# Minibinder contacts with a YabJ-like protein from Wallemia mellicola

The target was a YabJ-like protein from the fungus Wallemia mellicola, and the sequence used may represent one domain of it.

Target sequence: MSIQAFSNKQYIPASAPLVQTIKYNGLVFISGCIPLTKQGKIIEGDISLHGKVALEWMKDALAQAGTTPSRVLKVTCFFGCNLEQVPQFNEVYGNFFNEYNHKPCRTGVKVAGLPSIDGVQALVEIECVAAVE

Its site combined a loop rich in polar and charged side chains, a neighbouring helical face with exposed hydrophobic residues, and part of a more distant helix. The binder, a 92-residue helical miniprotein, met this surface with its helices 2 and 3.

Starting binder sequence: GKKEFKERFEELMSEFEEYAKNGDVDEFLVELLFFLQELKDNADPDEREEAREFLRAGLAIFRAVVKGEIDEDELVAEIRDLMNAVLALLQR

Modelled complex:
Amino acid sequence: MSIQAFSNKQYIPASAPLVQTIKYNGLVFISGCIPLTKQGKIIEGDISLHGKVALEWMKDALAQAGTTPSRVLKVTCFFGCNLEQVPQFNEVYGNFFNEYNHKPCRTGVKVAGLPSIDGVQALVEIECVAAVE
Amino acid sequence: GKKEFKERFEELMSEFEEYAKNGDVDEFLVELLFFLQELKDNADPDEREEAREFLRAGLAIFRAVVKGEIDEDELVAEIRDLMNAVLALLQR
């Protein structure tokens, strides 16, 4: 089985030292998704909007690899916000996966910092591993 | 420029009917929020607060969606009203 790599240019610029997605041996690995606009800025908003946008980038990356959120095995959430906001994130996260009638394994941790662009900080970064085939 | 923004916004508006037909109105709302932020960041100083208010209105609609406090017909109507207000700004 060969390693296949995919990147949406609107999310990962060609100059970046990483790819968005690796597909290998029935598994898909998705790089951390942050709430980027299509212009490469971080959208202004709360943890709910940041979660929605990051999850939509994750969904797009899964689709490029030929799979869907229903096949996600493990999600890792990195929170750049106070953990009291996690219930608000969980509403968006739950709505997202409930559409697929699915609950992946999950880890969530608060981190010291996430990317900031023009004074707007990402409140969450989300990566996953999914099955394909 | 403002002409470029208007043209891009009109194209975005034309896509709305397809999203609504497919039941993807919440995904359209995210695309609209992307545009509203860009509009605010590039607005002339005398229009920037109005552009920021559009972004705030879009965010309020989004919160209502997340909390299940708005049905699809209401969501479509709120998005259409917001889009018309944005278009009015871009036509000035």

All structures and outcomes here were predicted by computation, and none was checked by experiment. Each variant was built on and compared with the parent, the best design at that point. Edits always refer to binder residues.

## Helices 2 and 3 across the site

In predicted binding, the V30K/R63K variant was severely impaired. In the parent, V30 on helix 2 lay against target K52, and R63 on helix 3 formed a salt bridge with target D46. The variant could not be placed reliably. K63 kept a positive charge, whereas K30 brought a new one toward a target lysine, so repulsion was a plausible cause, though the edits were not separated.

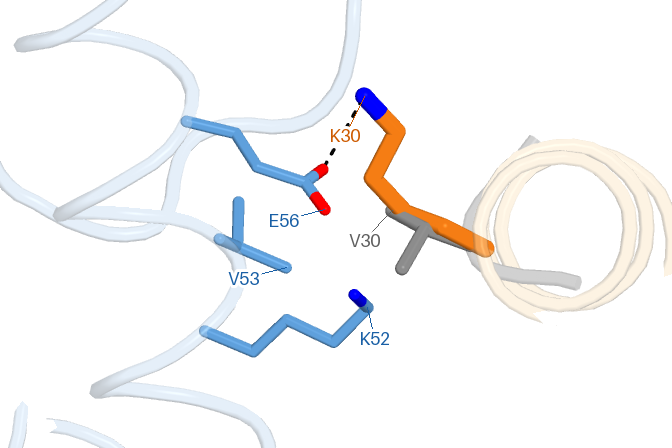
V30K beside target K52, V53 and E56, with the old side chain in gray, the new one in orange and target residues in blue. In every panel, a dashed line is a polar contact in that particular model; the text goes by what most predictions agree on, which may be fewer bonds.

Q37E gave a binder predicted to hold the target more loosely than the parent did. Q37, on helix 2, had hydrogen-bonded to the backbone of target I42 and E44 while resting against I43 and E44. The variant's position was uncertain. Glutamate has nearly the same shape but cannot donate a hydrogen bond, and its charge probably suited the neighbourhood of target E44 poorly.

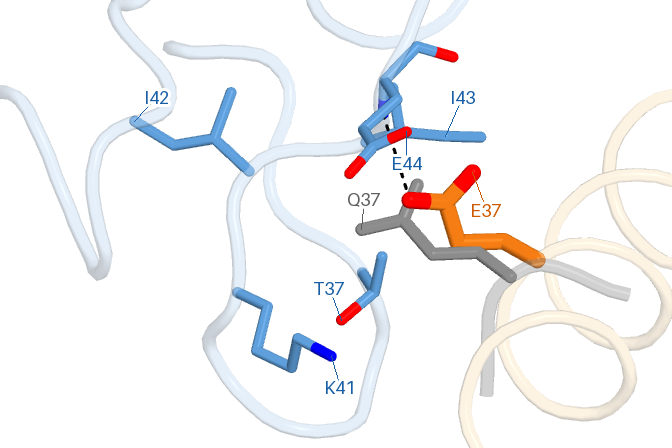
Q37E beside target I42, I43 and E44.

With V66I, the predicted affinity stayed about where it was. On helix 3, V66 touched target V92 and made a backbone hydrogen bond with target N95. Isoleucine kept the hydrophobic contact without that bond, suggesting some latitude at this edge. The parent retained valine.

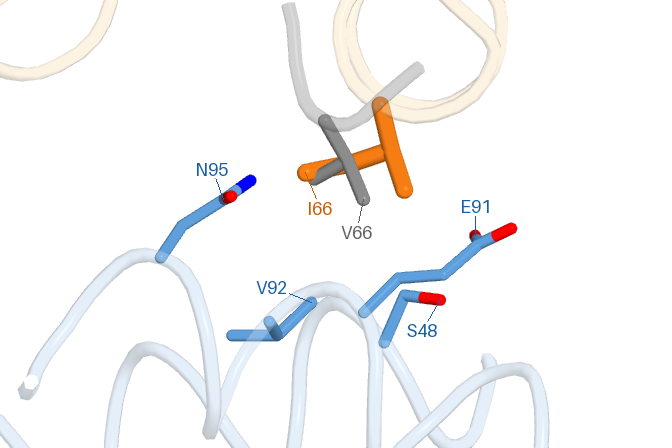
V66I near target E91, V92 and N95.

Relative to the parent, F34V/Q37L made a poorer binder in the prediction. The ring of F34, on helix 2, had spanned target T37, K38, I43 and V53. No dependable arrangement emerged for the variant. Valine offers much less surface and leucine cannot reproduce the side-chain hydrogen bonds of Q37, so either edit could have contributed.

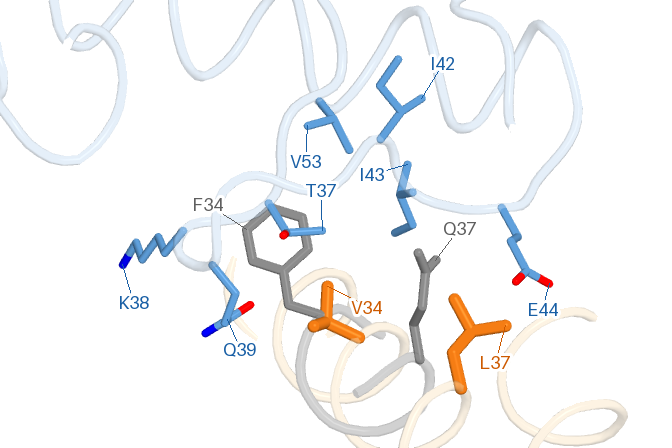
F34V/Q37L against target T37, K38, I42, I43, E44 and V53.

Modelled binding was impaired in the F62D/R63Y variant. F62, on helix 3, had covered target S48, L49 and K52. Aspartate replaced that packing with a salt bridge to K52, but binder D26 lost its own bridge to the same lysine, and Y63 only grazed target D46. The new ion pair apparently did not repay these losses.

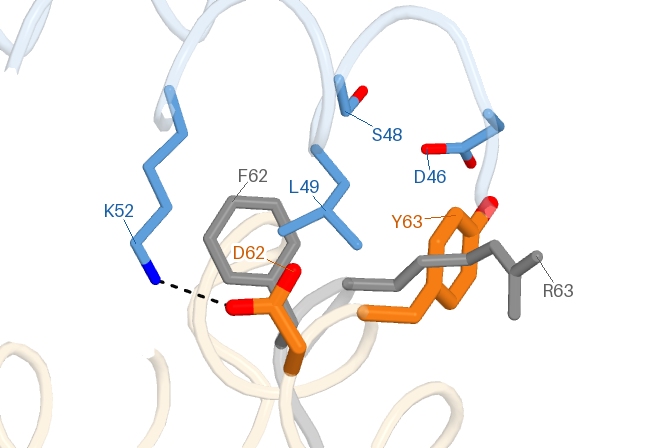
F62D/R63Y beside target D46, S48, L49 and K52.

F62V alone yielded a binder expected to be about as tight as the parent. Valine gave up target S48 and K52 but still reached L49, suggesting that a modest hydrophobic contact could suffice here without an aromatic ring. The edit was not adopted.

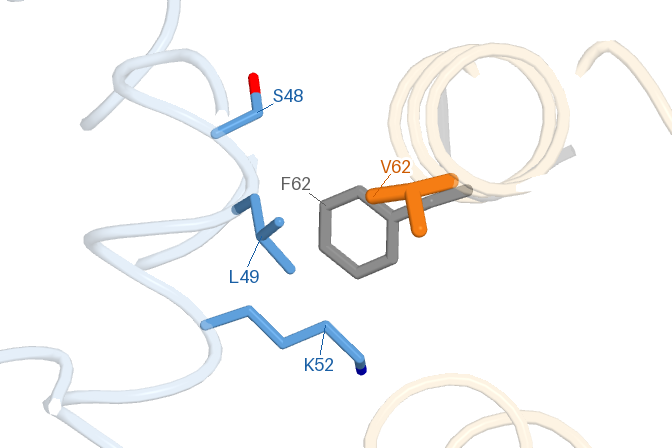
F62V facing target S48, L49 and K52.

With F34D/Q37H, the computed affinity fell. D34 touched only target T37, leaving the hydrophobic I43 and V53 behind. H37 kept its packing and backbone hydrogen bond with target E44 but no longer engaged I42 or I43. The thinner grip on the loop probably outweighed a new contact between binder E27 and target E56.

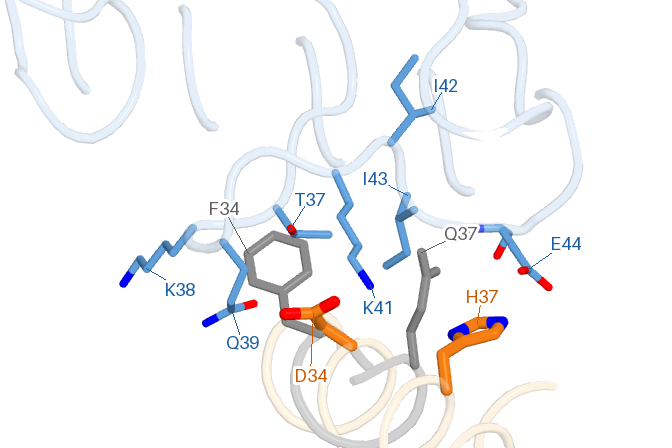
F34D/Q37H along the target loop from T37 to E44.

## The rim around target K38, Q39 and K41

Compared with the parent, E38L made a roughly equivalent binder in the model. Binder E38, on helix 2, leaned against target Q39, and leucine did the same. That contact appeared not to need a charge, and the parent kept its glutamate.

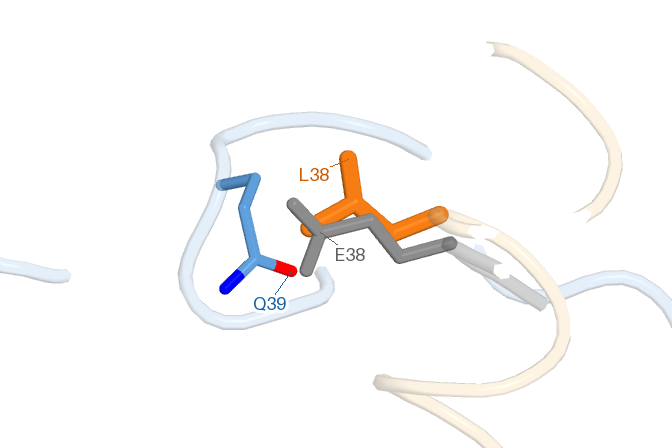
E38L next to target Q39.

Predicted binding was improved in the E7K/R8E variant. Both positions lay on helix 1, where only R8 had brushed the target, at Q39, and neither new residue made a lasting contact. Elsewhere, binder E38 and D41 both gained salt bridges to target K41. Removing an arginine near this rim may have helped the lysine approach them, but the effect was indirect and could not be assigned to one edit. This variant became the parent.

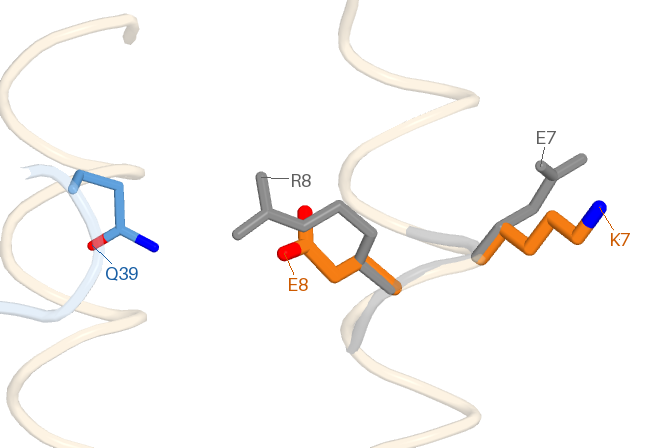
R8E and E7K, shown with target Q39.

E31K produced a binder predicted to be far looser than the new parent. E31, on helix 2, had formed a salt bridge with target K38. K31 found no stable partner, and binder F34 also lost contact with K38. The glutamate therefore seemed both to attract the target lysine and to hold it against the ring.

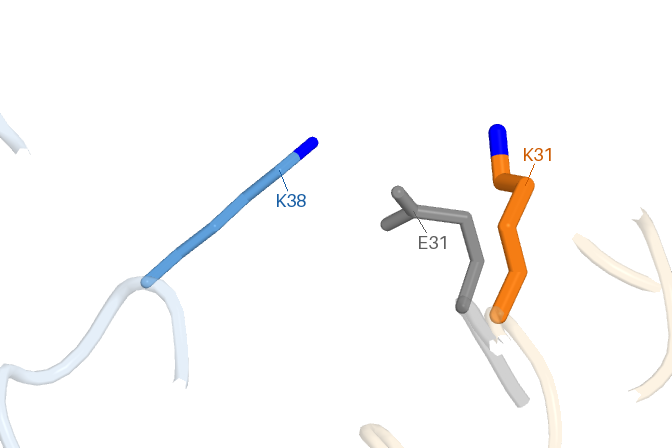
E31K opposite target K38.

With E38D/L39F, the expected affinity was essentially unchanged. The shorter D38 still touched target Q39, but neither it nor binder D41 bridged to target K41. Position 39, also on helix 2, stayed clear of the target with either side chain. Losing these bridges at no evident cost cast doubt on them as the explanation for the E7K/R8E gain. The parent stayed as it was.

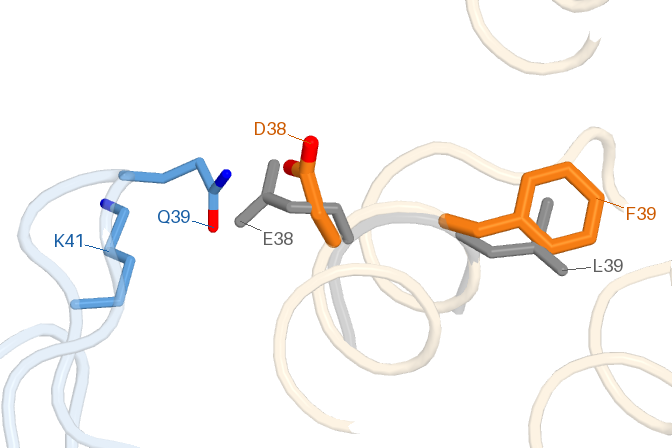
E38D/L39F near target Q39 and K41.

## The central patch and its flanks

Against the parent, F34Q/R63A made a much poorer predicted binder. The modelling did not settle on a complex. Glutamine put a polar amide where the ring had met target I43 and V53, and alanine removed the partner of target D46, leaving their shares of the loss unresolved.

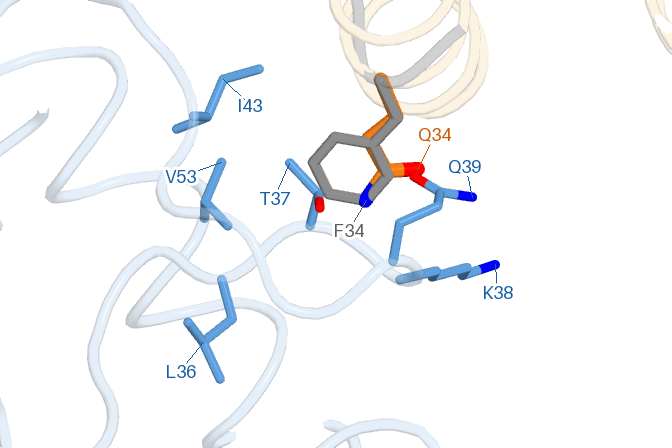
F34Q near target T37, K38, I43 and V53, with the variant laid onto the earlier design's pose.

In computed binding, the F34L variant was heavily impaired. It too lacked a trustworthy placement, and this time position 34 alone was responsible. Since leucine is also hydrophobic, the patch from target T37 and K38 to I43 and V53 probably needed the breadth and flat shape of phenylalanine.

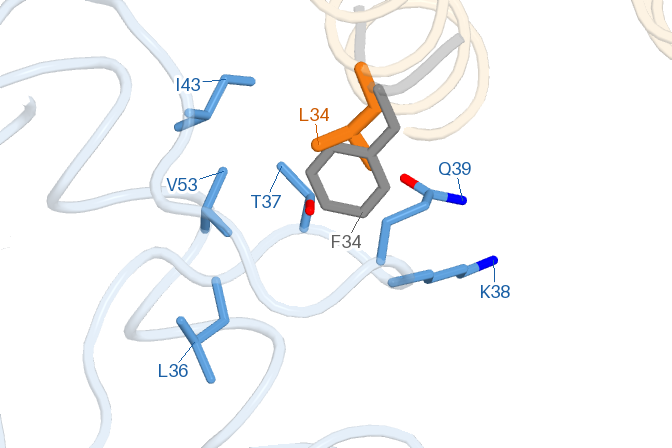
F34L over target T37, K38, I43 and V53.

Q37W/L59S gave a binder modelled as much looser than the parent. How it would sit on the target remained unclear. Tryptophan replaced the loop-binding amide with a bulky ring, while serine shortened L59 on helix 3, which in this parent only skimmed target E44, G45 and L49. Disruption at the loop would fit the other Q37 variants, but an effect of L59S could not be excluded.

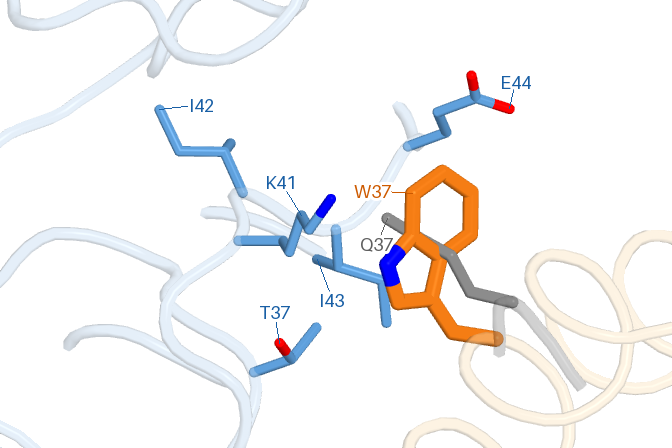
Q37W beside target I42, I43 and E44.

With E38K/F62A, the predicted affinity dropped sharply. K38 of the binder still touched target Q39, but the salt bridges from binder positions 38 and 41 to target K41 disappeared. A62 no longer reached target S48, L49 or K52. Because E38D/L39F had shed the same bridges harmlessly and F62V had kept L49, the likelier causes were the added positive charge, the complete loss of packing at 62, or both.

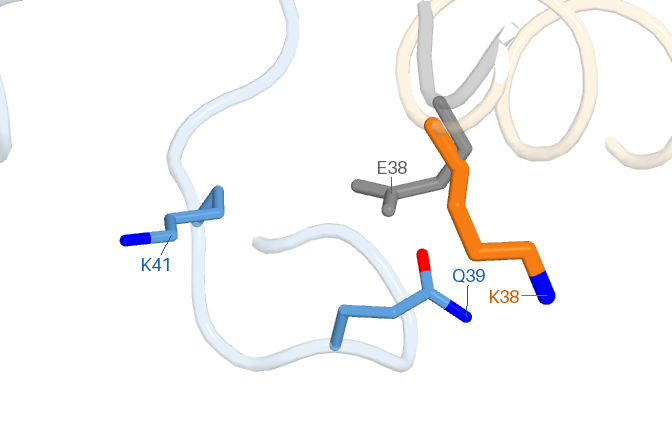
E38K near target Q39 and K41.

Relative to the parent, E31R made a poorer binder by prediction. Arginine stayed near target K38, turning a salt bridge into a pairing of like charges. The penalty was smaller than for E31K, but both results pointed to a preference for an acid here.

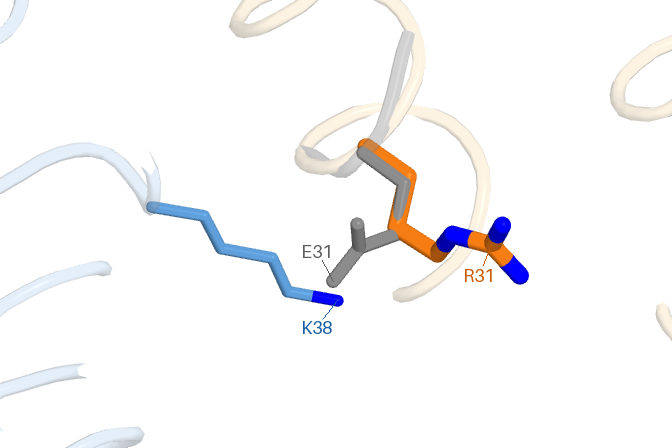
E31R opposite target K38.

## The helical face from target L49 to K59

Modelled binding was greatly impaired in the V30F/R63H variant. F30 extended from target K52 to V53 and E56, H63 hydrogen-bonded to target D46, and binder K67 gained a salt bridge to target E91. However, binder D26 lost its bridge to K52, binder L33 left target L49, and position 63 gave up its ion pair. The larger ring may have displaced helix 2, although its effect was not isolated. New contacts were no guarantee of a better design.

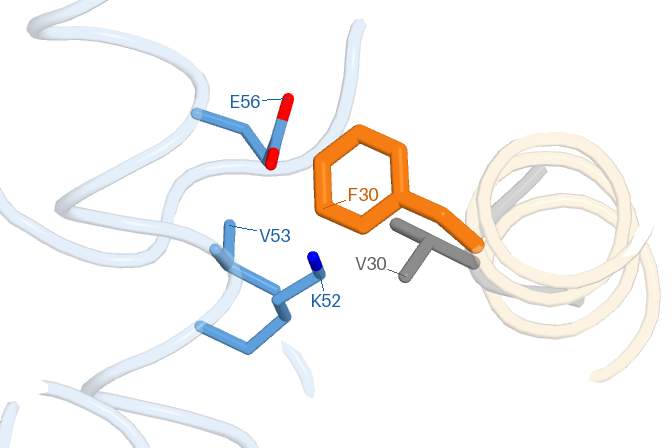
V30F against target K52, V53 and E56.

D24K/E27N produced a binder predicted to be tighter than the parent. On helix 2, D24 had made no sustained contact, whereas K24 formed a salt bridge with target E99, despite lying near target K59. E27 had bridged to K59 but also sat close to the acidic target E56. Neutral N27 gave up both interactions and hydrogen-bonded to target K52. The pair plausibly matched this mixed-charge surface better, and both edits were carried forward.

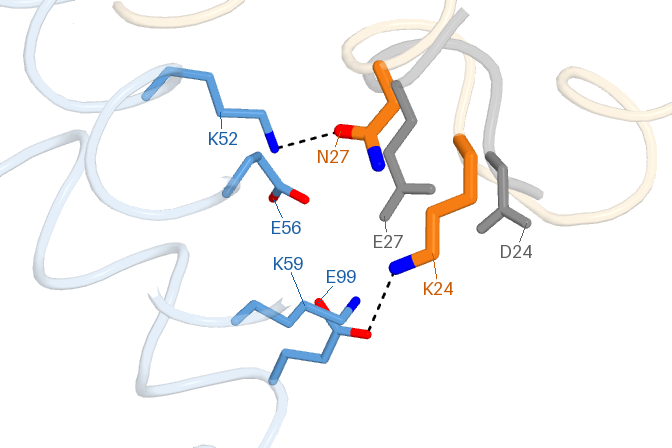
E27N and D24K among target K52, E56, K59 and E99.

With L33M, the computed affinity rose. Methionine, on helix 2, touched target L49 just as leucine had, and the differences appeared nearby. Binder D26 now rested against target K52, N27 added a hydrogen bond to target E56, and V30 reached target V53. The flexible, unbranched side chain may have let the helix seat more closely. This edit was kept.

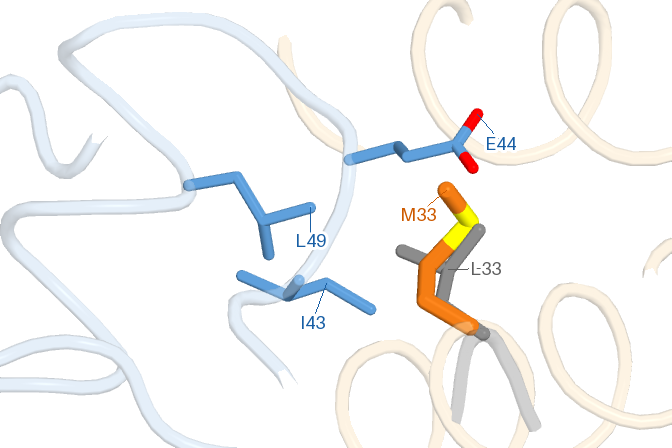
L33M near target I43, E44 and L49.

## The complete interface

The best design combined E7K/R8E, D24K/E27N and L33M. It was predicted to bind far better than the starting design, with a confidently modelled interface.

Final binder sequence: GKKEFKKEFEELMSEFEEYAKNGKVDNFLVELMFFLQELKDNADPDEREEAREFLRAGLAIFRAVVKGEIDEDELVAEIRDLMNAVLALLQR

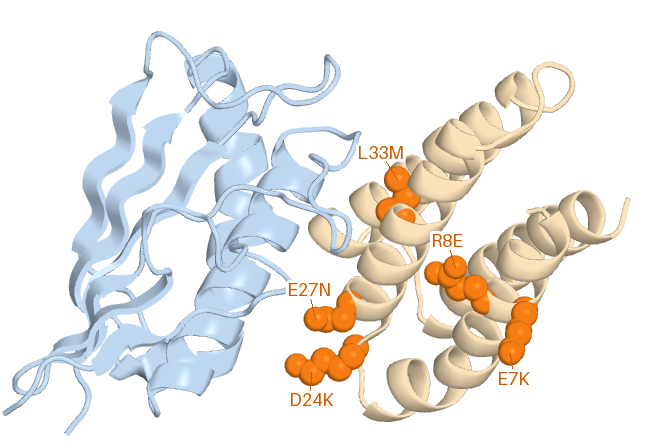
The whole final complex, with the target in pale blue, the binder in pale orange and side chains that differ from the start as orange spheres.

## What this target wants from a binder

The predictions favored a helix 2 anchored by three residues: phenylalanine at 34 across target T37, K38, I43 and V53, glutamine at 37 to hydrogen-bond with the loop backbone, and glutamate at 31 opposite target K38. A single substitution at any of them weakened predicted binding. Smaller or polar residues at 34, an acid at 37 and positive charge at 31 were the changes to avoid.

Around target L49, the models preferred methionine to leucine at binder position 33 and accepted phenylalanine or valine at 62. Variants with alanine or aspartate at 62 fared worse, though each carried a second edit. Keeping the compact V30 beside target K52 and R63 opposite target D46 also looked prudent, with the caveat that neither was changed alone.

At the edges, the predictions favored K24 with N27 for the mixed charges of target K52, E56, K59 and E99, alongside the retained D26 bridge to K52. They also favored K7 with E8 on helix 1, without lasting direct contact. Binder position 66 tolerated isoleucine, and position 38 accepted leucine or aspartate, although lysine there remained suspect. Overall, the modelled gains came from adjusting the surroundings while leaving the contacts of binder E31, F34 and Q37 intact.